Nanobody design against a Thoeris anti-defense 2-like protein

An aspartate in a surface loop marked the site on this target, a Thoeris anti-defense 2-like domain-containing protein from Pseudomonadota. All structures and binding outcomes described here were computed, and none was measured.

Target sequence: MQTFIGTKIIKAEPRDKNYGPPEHHGEPGYTVVYPDGYTSWSPKAAFEEAYRPSDGLPFGLAVEALKKGRRVARAGWNGSGMFLFLVPGSTFKVNRAPLLGIYPEGTEINYHSHIDMKTAQDTVVPWLASQTDVLADDWQIVD

Starting nanobody sequence: EVQLVESGGGLVQAGGSLRLSCVASGITLGNFRQAWYRQPPGNERDWVATISAIRTNYADSVKGRFTVSRDNAKNTLYLQMNSLEPEDTATYYCWDFRRRIWGQGTLVTVSS

Predicted starting complex, target first:
């Protein structure tokens, strides 16, 4: 047996079991909708072990959400409209300053993916993670 | 030790208004996500409204009539219910997504 960790994003709703043998009705759990639209029901303990709510996340799960194209923010940013997003990498040819002058014209540059922040002032800046950000447990998905 | 306590339910005539409160203890509501649910007599709990750091969302059946809000100084979640209809009759529950807990509920009865 090999070790795996789940990173799937799903939709779910707390819902007591309401199908199958009547003696099992009322069991606490969740209705779960997977990305392909498949719907199932999961017992509370199993679901809560496998999934975290989309708020109160550790940074690692915020990064997984960024990689899936989701926007994330700290709860401590107090509803300021600030969020992070992943900018995919690209390839382009050098044709203007400042890269022209560092590299010959036409040099192919592999521009790596990065994380930007949409600021409270509706601008976009490169984001630098602090130790406080990396260790925070108040990350949330905000899109 | 973590507790959600709903209040403000009662009997009201159709077209009336009520404000429900949910006081939290043992957790801080903050900018985290909470929701209101309701359970009509003999039916399942249904989602009503959610408040998060950046938005509020409502079930189609309550849009324009209900407003969810939060007072962090009082650590209290609110549901303002206007233009109440008999189908709004239910026990109303607050829910915290992080701790995954319910309050005890508060009964709202809307008479015609």
């Amino acid at each position: 047996m090999q070790t795996f960790i789940g990173t799937k994003i799903i939709k779910a709703e707390p819902r007591d079991k309401n199908y199958g043998p009547p003696e099992h009705h009322g069991e606490p759990g969740y209705t779960v909708v997977y990305p392909d639209g498949y719907t199932s029901w999961s017992p509370k303990a199993a679901f809560e072990e496998a999934y975290r709510p989309s708020d109160g996340l550790p940074f690692g799960l915020a990064v997984e959400a960024l990689k899936k194209g989701r926007r994330v923010a700290r709860a401590g940013w107090n509803g300021s409209g600030m969020f992070l997003f992943l900018v995919p990498g690209s390839t382009f040819k050098v044709n203007r300053a400042p890269l022209l002058g560092i590299y010959p014209e036409g040099t192919e540059i592999n521009y790596h993916s990065h994380i930007d922040m949409k600021t409270a002032q509706d601008t976009v800046v490169p984001w630098l993670a602090s130790q406080t950000d990396v260790l925070a447990d108040d990350w949330q998905i905000v899109d | 030790e973590v507790q959600l306590v709903e209040s403000g339910g009662g009997l009201v005539q159709a077209g009336g208004s009520l404000r429900l409160s949910c006081v939290a203890s043992g957790i801080t509501l903050g900018n985290f996500r909470q929701a209101w649910y309701r359970q009509p007599p003999g039916n399942e709990r249904d989602w009503v409204a959610t408040i998060s750091a950046i938005r509020t969302n409502y079930a189609d059946s309550v849009k324009g009539r209900f407003t969810v809000s939060r007072d962090n100084a009082k650590n209290t979640l609110y549901l303002q219910m206007n233009s109440l209809e008999p189908e709004d009759t239910a026990t109303y529950y607050c829910w915290d997504f992080r701790r995954r807990i319910w309050g005890q509920g508060t009964l709202v009865t809307v008479s015609s």

Residues are numbered sequentially along each chain, without an antibody numbering scheme. That aspartate, target Asp55, formed a salt bridge with Arg33 in the binder's CDR1. CDR2 touched target Val142, CDR3 reached target Glu48 and Gly56, and the framework met the target strand from Glu13 to Arg15. Each design was built on, and compared with, the best so far, called the incumbent.

Design 1. Carrying Arg33Tyr in CDR1 and Arg55Asp in CDR2, the modelled complex appeared far less stable than the incumbent, and no reliable pose emerged. Binder Arg33 had hydrogen-bonded to target Ser54 and paired with target Asp55, a charge pairing tyrosine cannot make. Binder Arg55 had only grazed target Asp143, which an aspartate might repel. Either replacement could have been responsible.

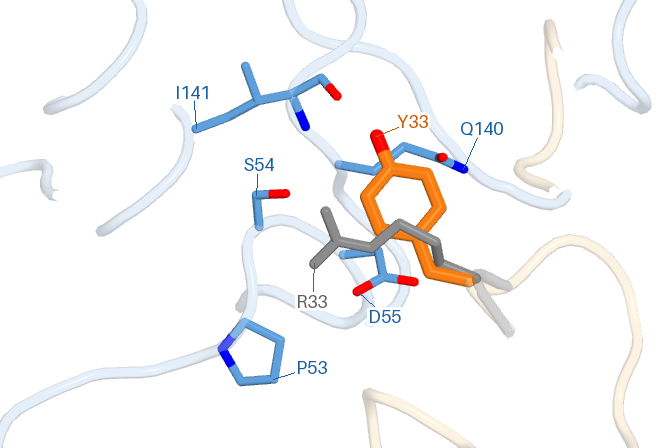
Arg33Tyr laid onto the incumbent's pose near target Ser54 and Asp55, with the old side chain gray, the new one orange and target residues blue. Throughout, dashed lines are the polar contacts of just the one model drawn; the discussion ignores those that don't recur across predictions.

Design 2. With Arg33Lys in CDR1 and Ser52Asn in CDR2, affinity was estimated to be higher than the incumbent's. Lys33 lost the salt bridge but kept hydrogen bonds to target Ser54 and Asp55, while reaching Gln140 and bonding to the Ile141 backbone. Binder Asn52 rested against target Val142, where serine had made no steady contact. The backbone of binder Ala53 also gained a hydrogen bond to target Gln140. A closer fit along this stretch may explain the gain, and both replacements were carried forward.

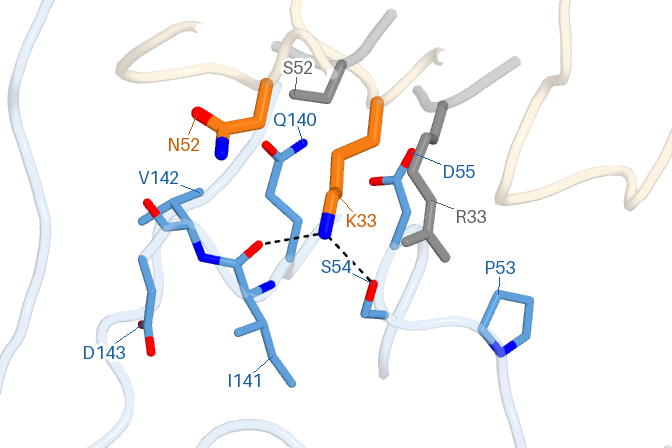
Arg33Lys and Ser52Asn with target Ser54, Asp55, Gln140, Ile141 and Val142.

Design 3. Predicted binding with Lys33Ser in CDR1 and Ala53Ser and Asn57Arg in CDR2 trailed the incumbent's by far, with no dependable pose. Serine was probably too short to bridge target Ser54 and Ile141 as lysine had. Binder Ala53 had bonded through its backbone and Asn57 had hardly met the target, making position 33 the likeliest, though unproven, cause.

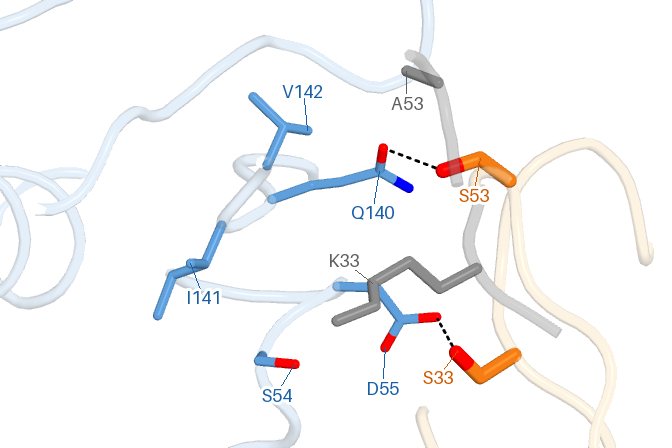
Lys33Ser and Ala53Ser with target Ser54, Asp55, Gln140 and Ile141.

Design 4. With Asn31Gln in CDR1 and Phe97Tyr and Arg100Ser in CDR3, the binder was expected to underperform the incumbent badly. Gln31 shifted toward target Asn78 and Gly79, losing asparagine's hydrogen bond to the Ala75 backbone. Ser100 gave up arginine's salt bridge to target Glu48 and its bond to the Tyr51 backbone. Tyr97, like phenylalanine, only brushed the target. The lost polar contacts plausibly accounted for the drop.

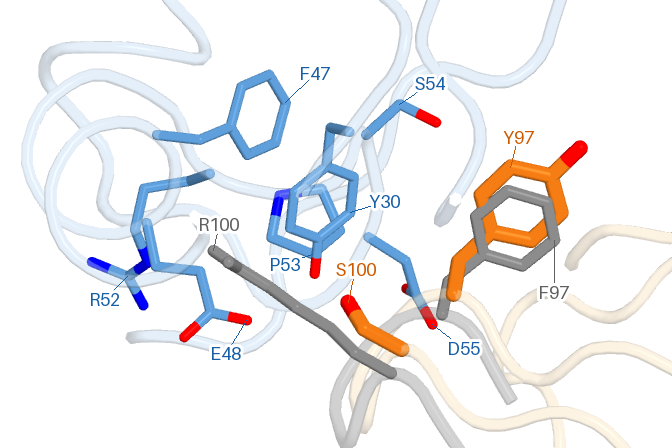
Arg100Ser and Phe97Tyr with target Tyr30, Glu48, Pro53 and Asp55.

Design 5. Asn52Tyr in CDR2 and Arg98Asn in CDR3 appeared to impair predicted binding severely, leaving the pose uncertain. Tyrosine may have been too bulky for asparagine's place against target Val142. Binder Arg98 had lain on target Asp55 and Gly56, and asparagine offered neither its reach nor its positive charge.

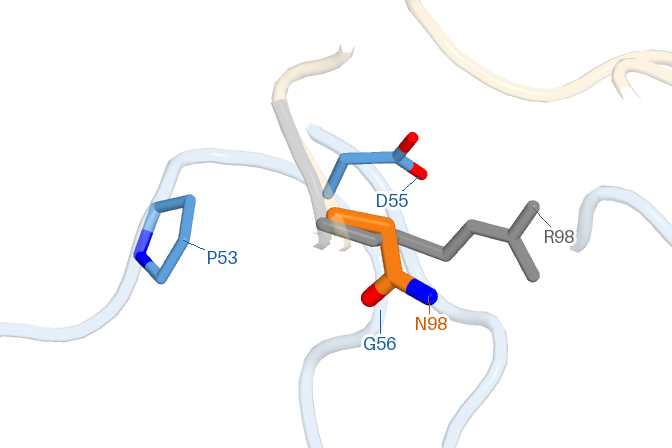
Arg98Asn laid onto the incumbent's pose near target Pro53, Asp55 and Gly56.

Design 6. Phe32Asp in CDR1 and Arg98Tyr in CDR3 seemed highly unfavorable to modelled binding and gave no trustworthy pose. Binder Phe32 had rested against target Asp55, Ala75 and Asp138. The pair would put a negative charge beside those aspartates while removing a nearby positive one, which suggested electrostatic repulsion.

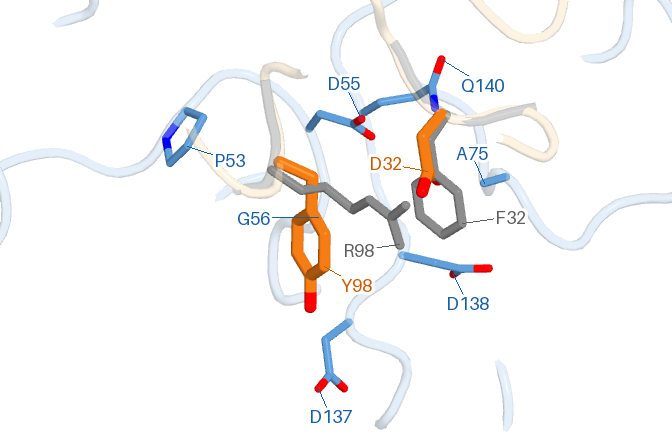
Phe32Asp and Arg98Tyr laid onto the incumbent's pose near target Asp55, Gly56, Ala75 and Asp138.

Design 7. Carrying Asn52Arg in CDR2 and Trp95Ile just before CDR3's tip, the predicted complex appeared much less stable than the incumbent, with its pose unresolved. Arginine may have crowded target Val142. Binder Trp95 had covered target Pro14, and isoleucine lacks the flat aromatic face that suits a proline ring.

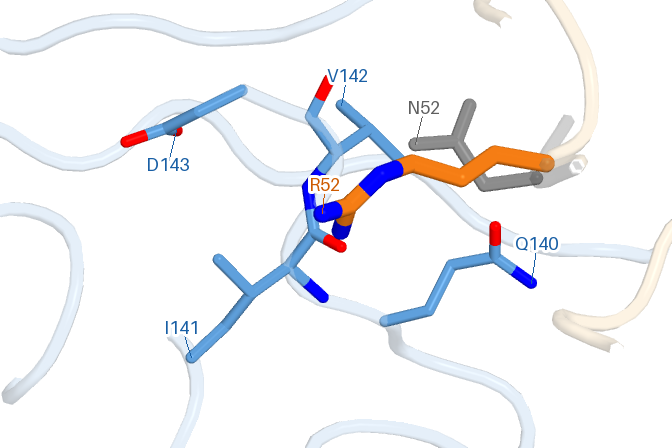
Asn52Arg laid onto the incumbent's pose near target Gln140 through Asp143.

Design 8. With Ile54Leu in CDR2 and Arg98Phe in CDR3, affinity was estimated to be far below the incumbent's, and no convincing pose was found. Leucine would keep the nonpolar character of binder Ile54 but present different branching to target Gly81 and Val142. Phenylalanine again removed the positive charge beside target Asp55, although Arg98 was never replaced alone.

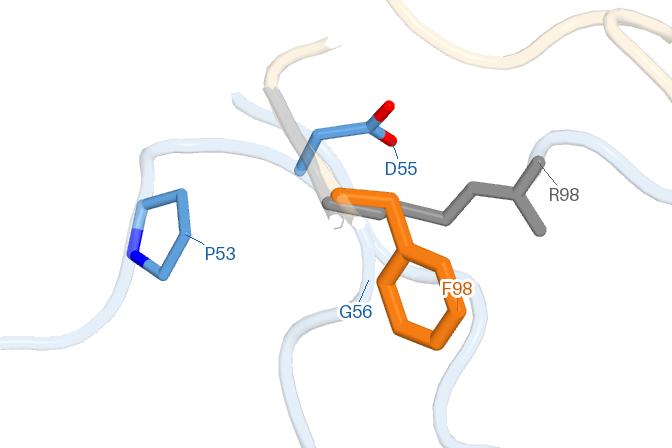
Arg98Phe laid onto the incumbent's pose near target Pro53, Asp55 and Gly56.

Design 9. Computed binding with Phe32Met in CDR1 and Arg100Asn in CDR3 fell well behind the incumbent's, without a credible pose. Methionine removed the ring lying against target Asp55 and Ala75, and the short, neutral asparagine could not form a salt bridge with target Glu48. Their effects could not be separated.

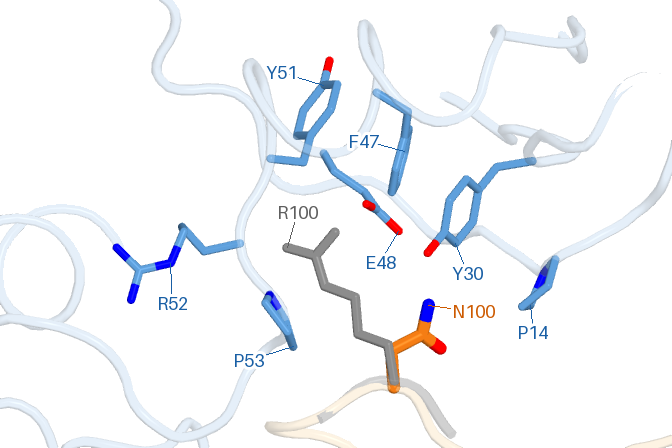
Arg100Asn laid onto the incumbent's pose near target Glu48, Tyr51 and Pro53.

Design 10. With Asn52Gln alone in CDR2, the binder was predicted to underperform the incumbent. The longer amide left target Val142, lay against Gln140 and bonded to the Ile141 backbone. Binder Lys33 lost those same contacts, along with its hydrogen bond to target Ser54. One extra methylene had apparently displaced a useful neighbor, and a new bond from binder Tyr37 to target Glu13 did not compensate.

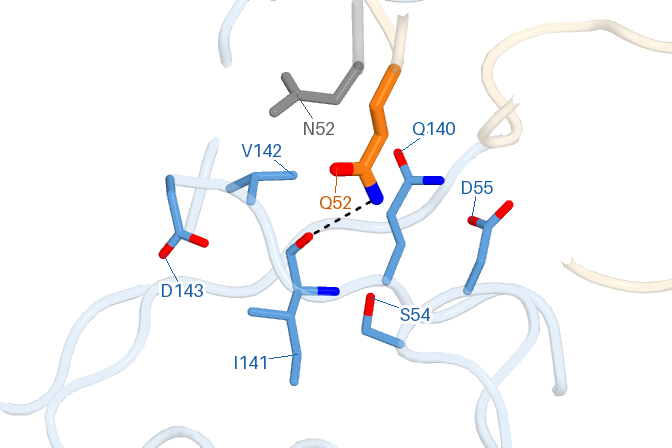
Asn52Gln with target Ser54, Gln140, Ile141 and Val142.

Design 11. Phe32Pro in CDR1 and Arg100Met in CDR3 appeared to weaken modelled binding greatly, and the pose could not be established. Proline would give up phenylalanine's broad contact with target Asp55, Ala75 and Asp138 and might distort the loop. Methionine kept much of arginine's length but had no charge to offer target Glu48.

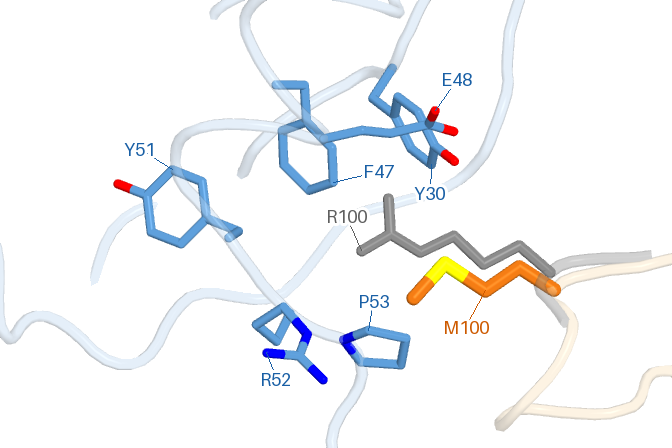
Arg100Met laid onto the incumbent's pose near target Glu48, Tyr51 and Pro53.

Design 12. Phe32Asp in CDR1 and Asn52Ala in CDR2 seemed very unfavorable to predicted binding, yielding no reliable pose. Alanine offered target Val142 less surface than asparagine had. A second large loss with aspartate at binder position 32 supported, without proving, repulsion from target Asp55 and Asp138.

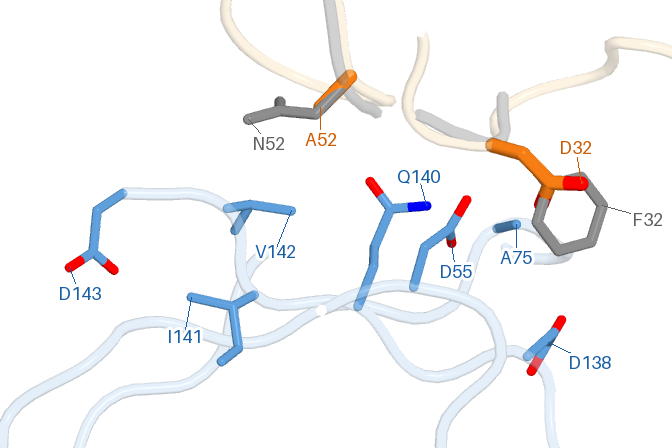
Phe32Asp and Asn52Ala laid onto the incumbent's pose near target Asp55, Asp138 and Val142.

Design 13. Carrying Asn31Leu in CDR1, Ile54Trp in CDR2 and Phe97Met in CDR3, the computed complex appeared far less stable than the incumbent, and its pose was unclear. Leucine's side chain could not hydrogen-bond to the target Ala75 backbone, and tryptophan may have overfilled the space by target Gly81 and Val142. Binder Phe97 had little contact to lose.

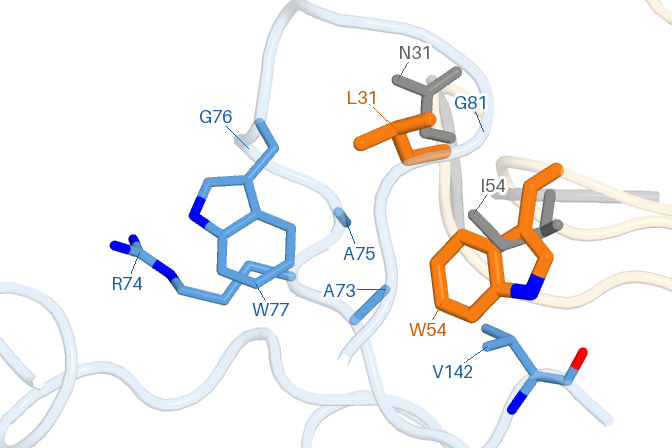
Ile54Trp and Asn31Leu laid onto the incumbent's pose near target Ala75, Gly81 and Val142.

Design 14. With Ile54Phe in CDR2 and Arg100Met in CDR3, affinity was estimated to be lower than the incumbent's. Phe54 kept target Val142 but lost Gly81. Met100 still lay against target Glu48 and Pro53, without the salt bridge, and binder Lys33 lost its bond to target Ser54. Because a pose survived with Met100, the steeper loss in design 11 probably owed something to proline.

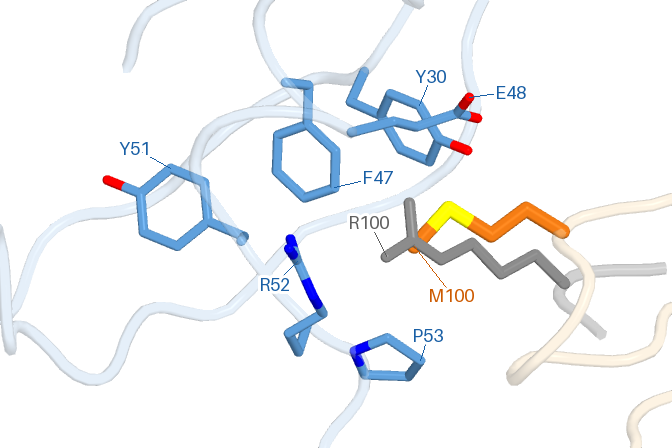
Arg100Met with target Glu48, Tyr51 and Pro53.

Design 15. Predicted binding with Phe32His alone in CDR1 surpassed the incumbent's. Histidine kept a flat ring against target Asp55 and Ala75 and added a hydrogen bond to Asp55, which phenylalanine could not supply. That bond seemingly outweighed the lost contacts with target Asp138 and between binder Lys33 and target Gln140. The replacement was carried forward.

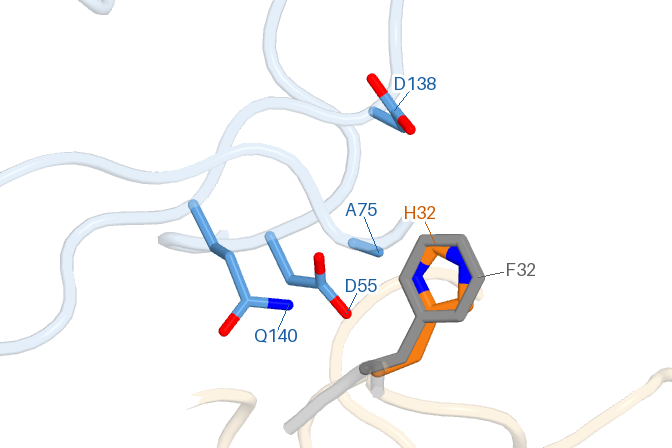
Phe32His with target Asp55, Ala75, Asp138 and Gln140.

Design 16. With Asn31Pro in CDR1, Ile54Thr in CDR2 and Trp95Phe in CDR3, the binder was expected to fall far short of the incumbent, and no dependable pose emerged. Proline removed the amide that bonded to target Ala75. Threonine brought a hydroxyl to a nonpolar patch at target Ala73, Gly81 and Val142, while phenylalanine offered target Pro14 a smaller ring. Any of these could have mattered.

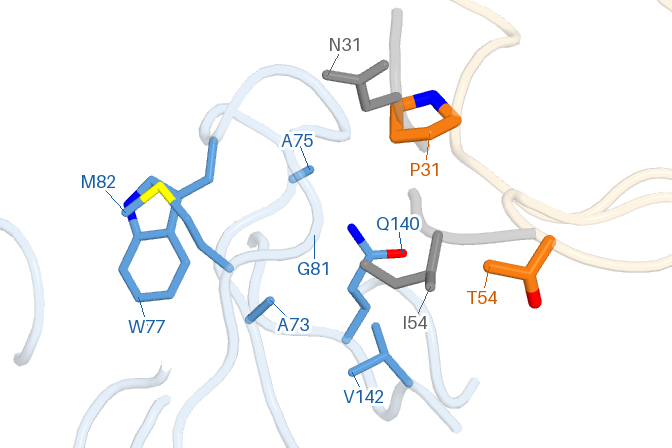
Asn31Pro and Ile54Thr with target Ala73, Ala75, Gly81 and Val142.

Design 17. Ile54Val and Arg55Ile in CDR2, with Phe97Leu in CDR3, appeared to improve predicted binding. Val54 kept target Gly81 and Val142 and exchanged Ala73 for Phe83. Binder Arg55 had sat near the like-charged target Arg71, whereas isoleucine settled against Val142 and Asp143. Leu97 made firmer contact with target Pro53, though binder Arg98 lost Gly56. Better nonpolar fit and less repulsion may both have helped, and all three replacements were kept, with none individually credited.

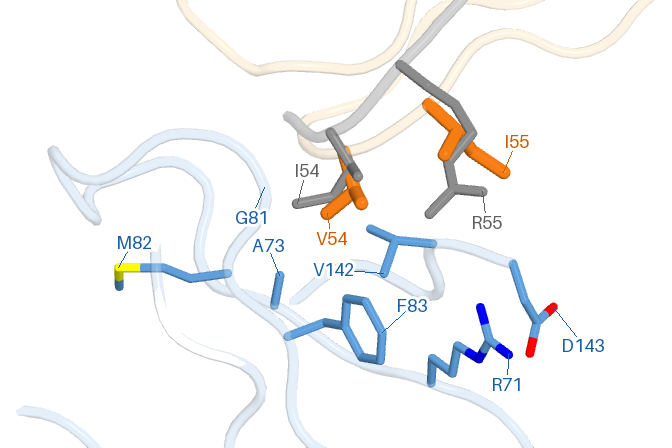
Ile54Val and Arg55Ile with target Arg71, Gly81, Phe83, Val142 and Asp143.

Design 17 was the best overall, with a confidently modelled interface and predicted binding far better than the starting nanobody's. It carried Phe32His, Arg33Lys, Ser52Asn, Ile54Val, Arg55Ile and Phe97Leu.

Final sequence: EVQLVESGGGLVQAGGSLRLSCVASGITLGNHKQAWYRQPPGNERDWVATINAVITNYADSVKGRFTVSRDNAKNTLYLQMNSLEPEDTATYYCWDLRRRIWGQGTLVTVSS

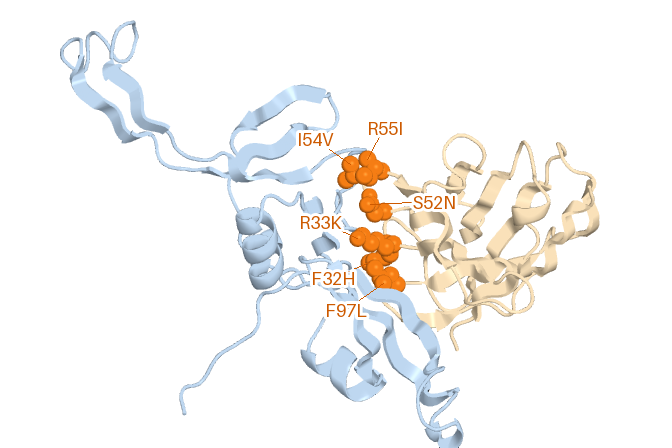
The whole final complex, with the target pale blue, the binder pale orange and side chains that differ from the start as orange spheres.

The predictions favored hydrogen-bonding partners around target Asp55: a polar ring at binder position 32, and a long, positive lysine at 33 reaching target Ser54 and Ile141. Around target Val142 they favored compact side chains, with asparagine at binder position 52 and branched, nonpolar residues at 54 and 55. The best design also had leucine at 97 against target Pro53 and retained Asn31 against target Ala75, Trp95 on Pro14, Arg98 by Asp55 and Arg100 paired with Glu48. Its framework contacts with target Glu13 to Arg15 and Asn18, through binder Tyr37, Glu44, Arg45 and Trp102, were never tested by replacement.

The predictions argued against negative charge at binder position 32, larger side chains at 52 or 54, and removal of the positive charge at 33, 98 or 100. Only the preferences for histidine over phenylalanine at 32 and asparagine over glutamine at 52 rested on single replacements; the rest were inferred from combinations.